Scientist: The binder covers a patch of GTP cyclohydrolase from Bacteroidales made of strand edges, loops and the start of a helix.

The target sequence is MIIAVLTYKIELSEVEKHLEKHRMYLDKYYSSGKFIASGAQNPRIGGIILMNTTKDDAQILIKEDPFFRNNIAEYELIEFSPTKYQVGFEQFIKR

The starting minibinder, 82 residues long, is SIPTIVRQSRQQFRAMEDRLRQTGERVKANRNGNPILLAYLQKKYRKYRDIVNRLRRRLQEHEAELQALIARGEASPEDATQ

This is the structural model for those sequences.
């Protein structure tokens, strides 16, 4: 499982101009089941994407993000294996 | 609006500056520790520094735009206090 940590490289007013296309990208991978959840960090210095995929696949997927393609954010990929979790979360742990 | 952009830019800049400071403290605390962790922290520090420098420049530009609007009577001095 992957946590993608995004840190904005540019001011929020410019980030917001790309937000609609970024959300469309997220929706594509929610529909495929590769993305589980996403949201802004608090304070809003970036975002987080929780992915059900491999690190190698995640490195490919982030290159499709409009935020990556337009140099809007820096990406850090953290891989982990969930060993303890809430009832119902097991549906997101396959593969 | 320019006053909204200035407020948002200040909040973002302050948050990133705080992250840069915290990362610098971690670099100092780990300079004789795990070399893998130290290299990671130094890389993060450099990335955050570059972002902070960019955000500082943009904030200064927006603040100048706001002051110009105030001078022309197109914004109020209260718009600069947030």
């Amino acid at each position: 499982m992957i946590i993608a940590v995004l840190t904005y490289k540019i001011e929020l007013s410019e980030v917001e101009k790309h937000l609609e296309k970024h959300r469309m990208y997220l929706d594509k991978y929610y529909s495929s089941g590769k993305f589980i959840a996403s949201g802004a960090q608090n304070p809003r210095i970036g975002g987080i994407i929780l992915m059900n995929t491999t690190k190698d696949d995640a490195q490919i997927l982030i290159k499709e993000d409009p935020f990556f393609r337009n140099n809007i954010a820096e990406y850090e990929l953290i891989e982990f294996s969930p060993t303890k979790y809430q009832v119902g979360f097991e549906q997101f742990i396959k593969r | 609006s320019i006053p909204t952009i200035v407020r948002q830019s200040r909040q973002q800049f302050r948050a990133m500056e705080d992250r840069l400071r915290q990362t610098g403290e971690r670099v100092k605390a780990n300079r004789n520790g795990n070399p893998i962790l130290l290299a990671y922290l130094q890389k993060k520090y450099r990335k955050y520094r570059d972002i902070v420098n960019r955000l500082r420049r943009r904030l200064q530009e927006h603040e100048a735009e706001l002051q110009a609007l105030i001078a022309r009577g197109e914004a109020s001095p209260e718009d600069a206090t947030q």

How do they meet?

Colleague: Two binder helices lie across the target's T7 to E16, reaching also P43, I45, E74 and E76. All structures and outcomes here come from computation, not from binding measurements. Each candidate mutates the parent, the best binder so far, and is compared with it.

Scientist: What about L55→Y, in the binder's second helix?

Colleague: The leucine rests against the target's E11. Tyrosine is expected to reduce affinity sharply. No reliable binding pose emerges, perhaps because the ring is too large for the space.

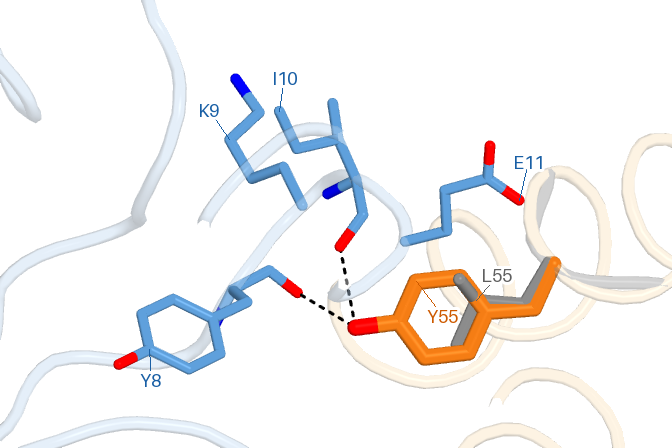
L55→Y near the target's Y8 to E11, with the old side chain gray, the new one orange and target residues blue. The close-ups each come from a single predicted structure, whose polar contacts are dashed; the text counts only contacts that most of the models share.

Scientist: And S9→G, in the first helix?

Colleague: The serine has no lasting target contact. The mutation is expected to enhance affinity, so it enters the parent. Glycine makes no contact either, but the binder's L55 now also touches the target's I10. The helices may settle differently, though the cause is unclear.

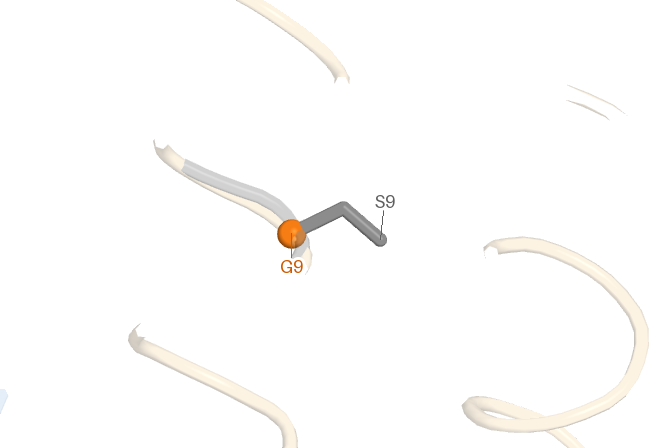
S9→G, with no target residue close enough to draw.

Scientist: Suppose Q12→K comes with L55→M?

Colleague: The binder's Q12 packs against the target's E11 and L12 and hydrogen-bonds to the backbone of I10 and L12, while L55 touches I10 and E11. A large reduction in affinity is expected, with no dependable pose. Lysine cannot reproduce glutamine's amide bonding, but either mutation could be responsible.

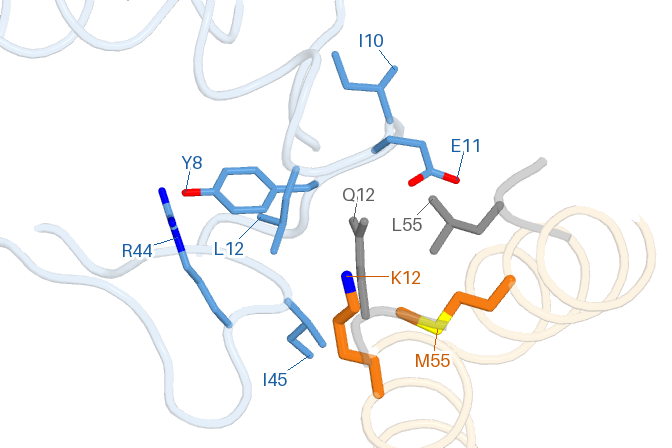
Q12→K and L55→M, with the target's I10, E11, L12 and neighbors.

Scientist: What does A75→V do?

Colleague: This loop alanine has no steady hold on the target. Expected affinity is about the same. Valine adds no contact, and the parent stays.

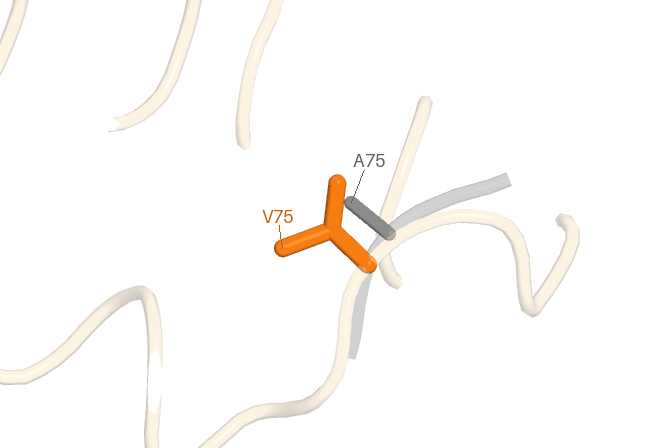
A75→V, with no target residue within drawing range.

Scientist: How about M16→R with R58→K?

Colleague: The binder's M16 lies against the target's T7 and I45, and R58 forms a salt bridge with E11. Together the mutations are expected to reduce affinity greatly, and the pose becomes uncertain. Charge may not suit methionine's nonpolar contacts, or the shorter lysine may reach E11 poorly.

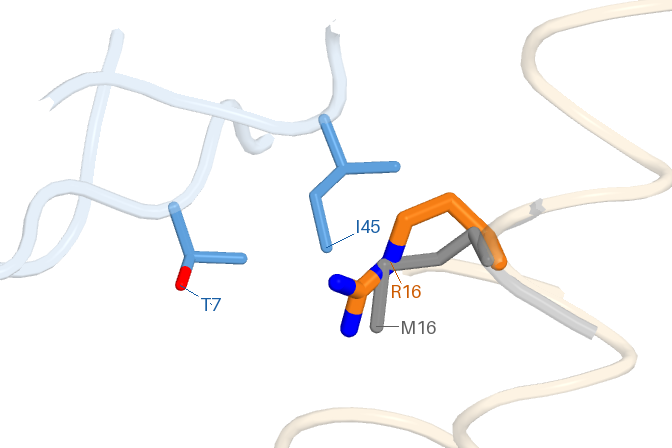
M16→R beside the target's T7 and I45.

Scientist: And T81→P, in the third helix?

Colleague: The threonine makes no regular target contact. Affinity is expected to hold level, and the mutation is not kept. Proline can disrupt helices, but probably matters little at the chain's end.

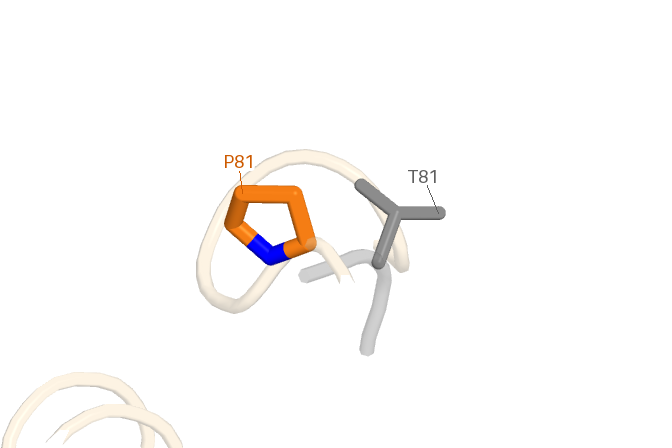
T81→P, with no target residue near enough to show.

Scientist: What happens with I51→A and R54→Y?

Colleague: The binder's I51 leans on the target's K9, and R54 on I10. The pair is expected to reduce affinity. Tyrosine still touches I10, but alanine loses K9. The binder's K47 also loses its salt bridge to E74, and L55 its contact with I10. The second helix may sit more loosely, through either change.

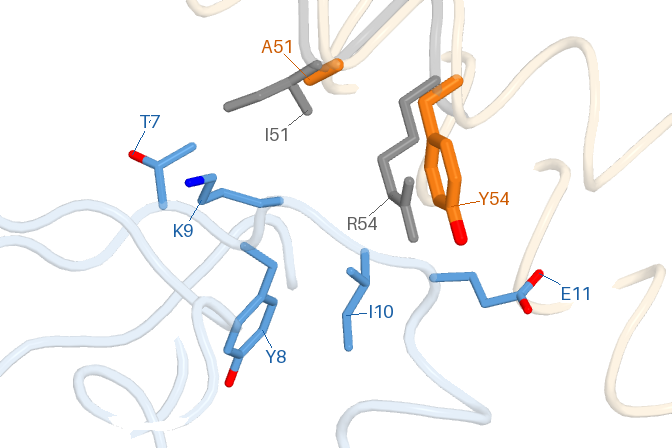
R54→Y and I51→A alongside the target's T7 to E11.

Scientist: Take Q12→I with K47→V.

Colleague: Q12 supplies those backbone hydrogen bonds, and K47 the salt bridge to the target's E74. Here too, reduced affinity is expected. Isoleucine packs against the target's L12 and R44, and valine against E74, but neither can make the old polar bonds, which may explain the decline. The binder's Q8 also loses L12 and its hydrogen bond to E16, and L55 loses I10.

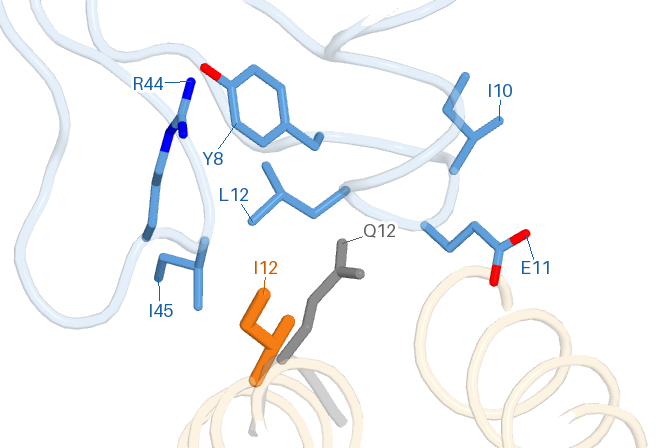
Q12→I among the target's I10, E11, L12, R44 and neighbors.

Scientist: And Y48→A with L55→M?

Colleague: The binder's Y48 only grazes the target's T7, while L55 sits against I10 and E11. This candidate is expected to reduce affinity substantially. Alanine makes no steady contact, and methionine merely brushes Y8, K9 and I10. The binder's R19 gains a hydrogen bond to T7, but R54 loses I10. Poorer packing at 55 is a plausible cause, though not isolated.

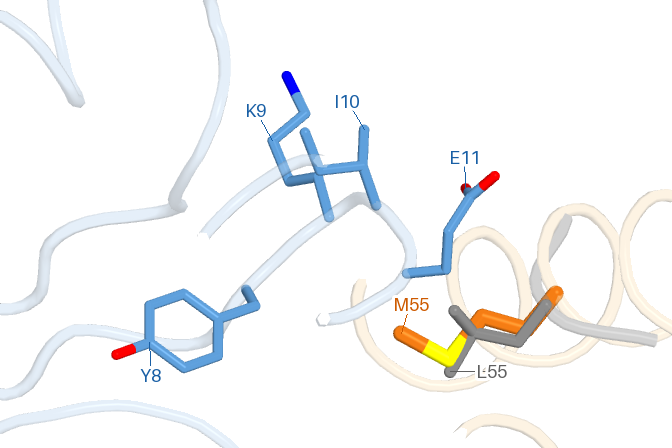
L55→M next to the target's Y8 to E11.

Scientist: What of D50→K with R54→H?

Colleague: D50 has no stable target contact, and R54 touches the target's I10. Enhanced affinity is expected, and both mutations carry forward. Histidine keeps I10 and adds a hydrogen bond to E11. Lysine makes no contact, though its charge may suit this glutamate-rich surface. Their contributions cannot be separated.

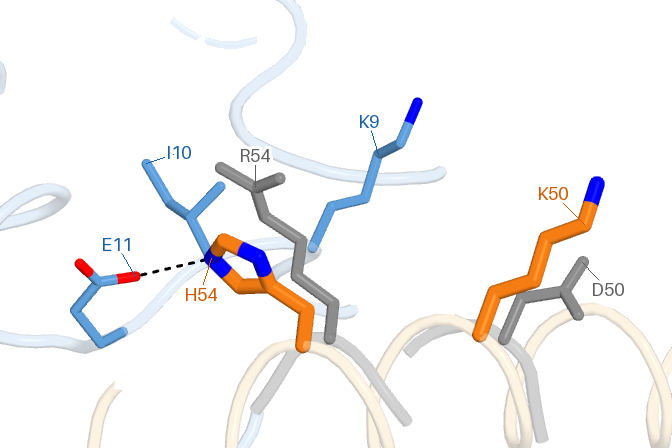
R54→H and D50→K with the target's K9, I10 and E11.

Scientist: How does L55→Y fare in this parent?

Colleague: The leucine packs against the target's I10 and E11. Replacing it is expected to reduce affinity steeply. Tyrosine keeps I10 and hydrogen-bonds to the Y8 backbone, but loses E11. The new bond apparently cannot make up for leucine's fit.

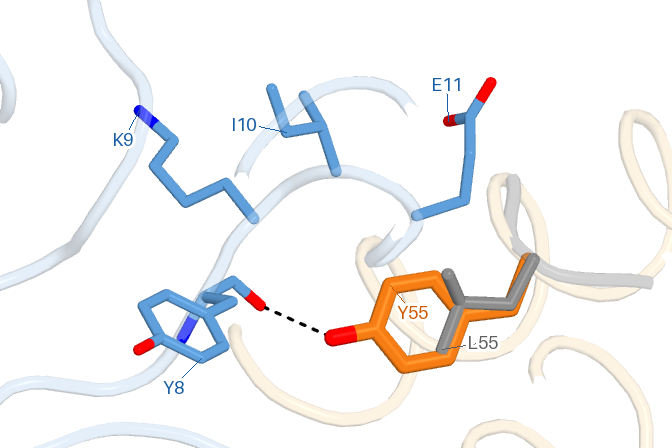
L55→Y beside the target's Y8, K9, I10 and E11.

Scientist: Consider A15→K with I51→L.

Colleague: The binder's A15 touches the target's P43, and I51 touches K9. The expected result is a major reduction in affinity. Both contacts persist, lysine adds I45, and the binder's H62 gains a hydrogen bond to E11. However, the Q8 bond to E16, the H54 bond to E11 and Q12's packing on E11 disappear. Either new shape might shift the helices.

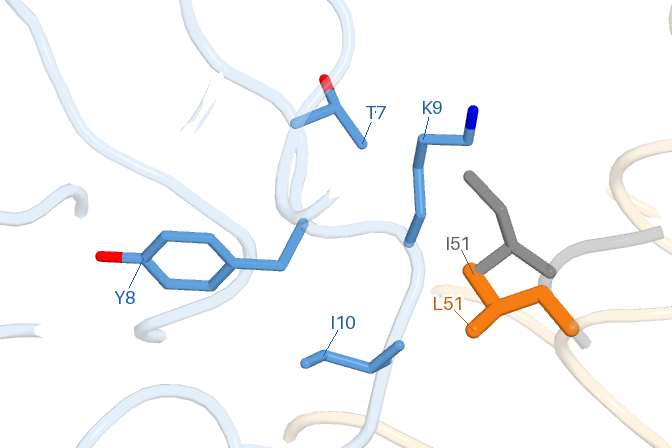
I51→L near the target's T7 to I10.

Scientist: And Y48→D alone?

Colleague: The tyrosine just skims the target's T7. Aspartate is expected to enhance affinity and joins the parent. It has no steady target contact, but the binder's R19 now hydrogen-bonds to T7 and packs against I45. R19 also reaches T7 in the candidate with alanine at 48, so removing the ring probably gives it room. Aspartate's charge may help position it.

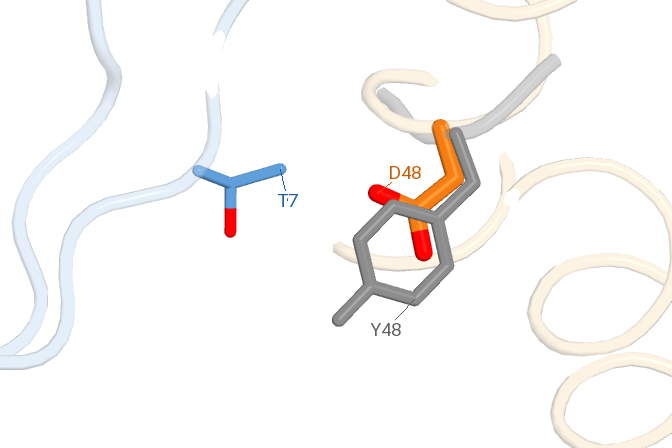
Y48→D with the target's T7.

Scientist: What does K47→Y bring?

Colleague: Lysine both packs and pairs its charge with the target's E74. The swap is expected to reduce affinity heavily. Tyrosine retains the packing but not the salt bridge. As with valine earlier, the missing charge probably matters, and the ring's bulk may add to the cost.

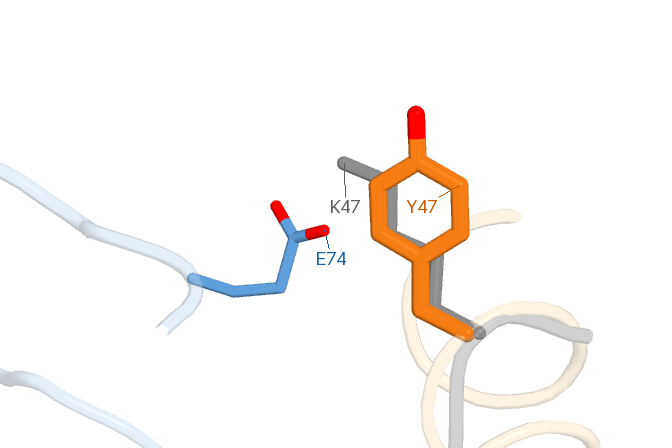
K47→Y beside the target's E74.

Scientist: How about Q12→E?

Colleague: Glutamine hydrogen-bonds to the backbone of the target's I10 and L12. Expected affinity is greatly reduced, with no trustworthy pose. Glutamate has nearly the same shape, but cannot donate a hydrogen bond and brings negative charge near E11. All three replacements tried here lack the amide, suggesting that it matters.

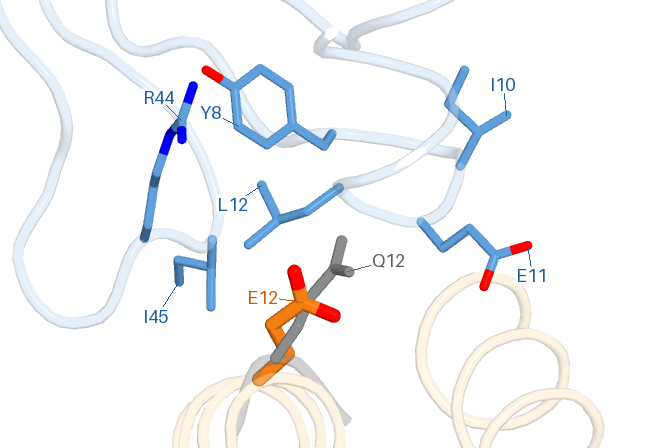
Q12→E among the target's I10, E11, L12 and neighbors.

Scientist: And L55→D?

Colleague: Leucine covers the target's I10 and E11. With aspartate, a severe reduction in affinity is expected, and no pose is convincing. It likely gives up nonpolar packing while repelling E11.

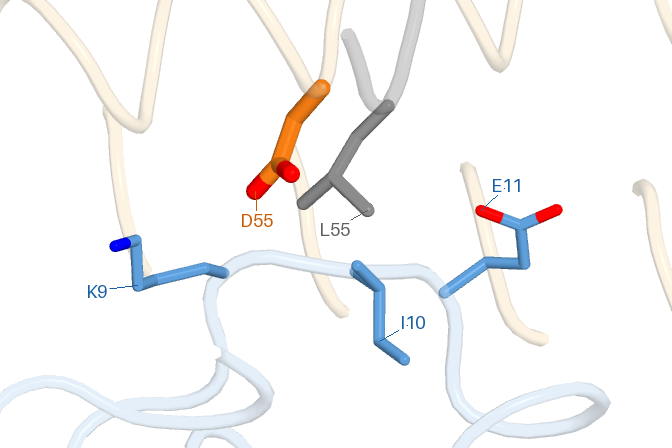
L55→D near the target's K9, I10 and E11.

Scientist: Which design comes out best overall?

Colleague: The one carrying S9→G, Y48→D, D50→K and R54→H. Its interface is confidently modelled, and it is expected to enhance affinity greatly over the start.

Its sequence is SIPTIVRQGRQQFRAMEDRLRQTGERVKANRNGNPILLAYLQKKYRKDRKIVNHLRRRLQEHEAELQALIARGEASPEDATQ

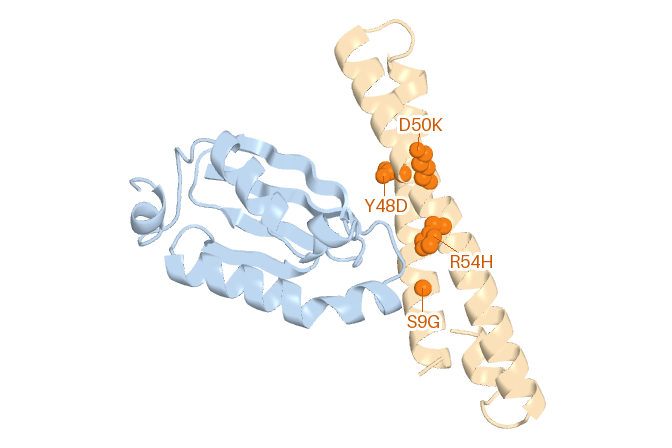
The final complex, with the target pale blue, the binder pale orange and side chains that differ from the start as orange spheres.

Scientist: So what does this target want from a binder?

Colleague: The predictions favor a close fit around the target's I10, E11 and L12, with glutamine at binder position 12 bonding to backbone and leucine packing at 55. They also favor a positive charge at 47 facing E74. Single mutations support those three positions.

With less direct evidence, they favor arginine at 58 and histidine at 54 for E11, isoleucine at 51 for K9, alanine at 15 for P43, and methionine at 16 for T7 and I45. The binder's Q8 and Y40 add hydrogen bonds to E16 and E76. Just off the interface, glycine at 9 and aspartate at 48 seem to help other residues reach the target, while the changes at 75 and 81 matter little. The predictions argue against aromatic rings at 47 or 55, acids at 12 or 55, and trading polar bonds for packing alone.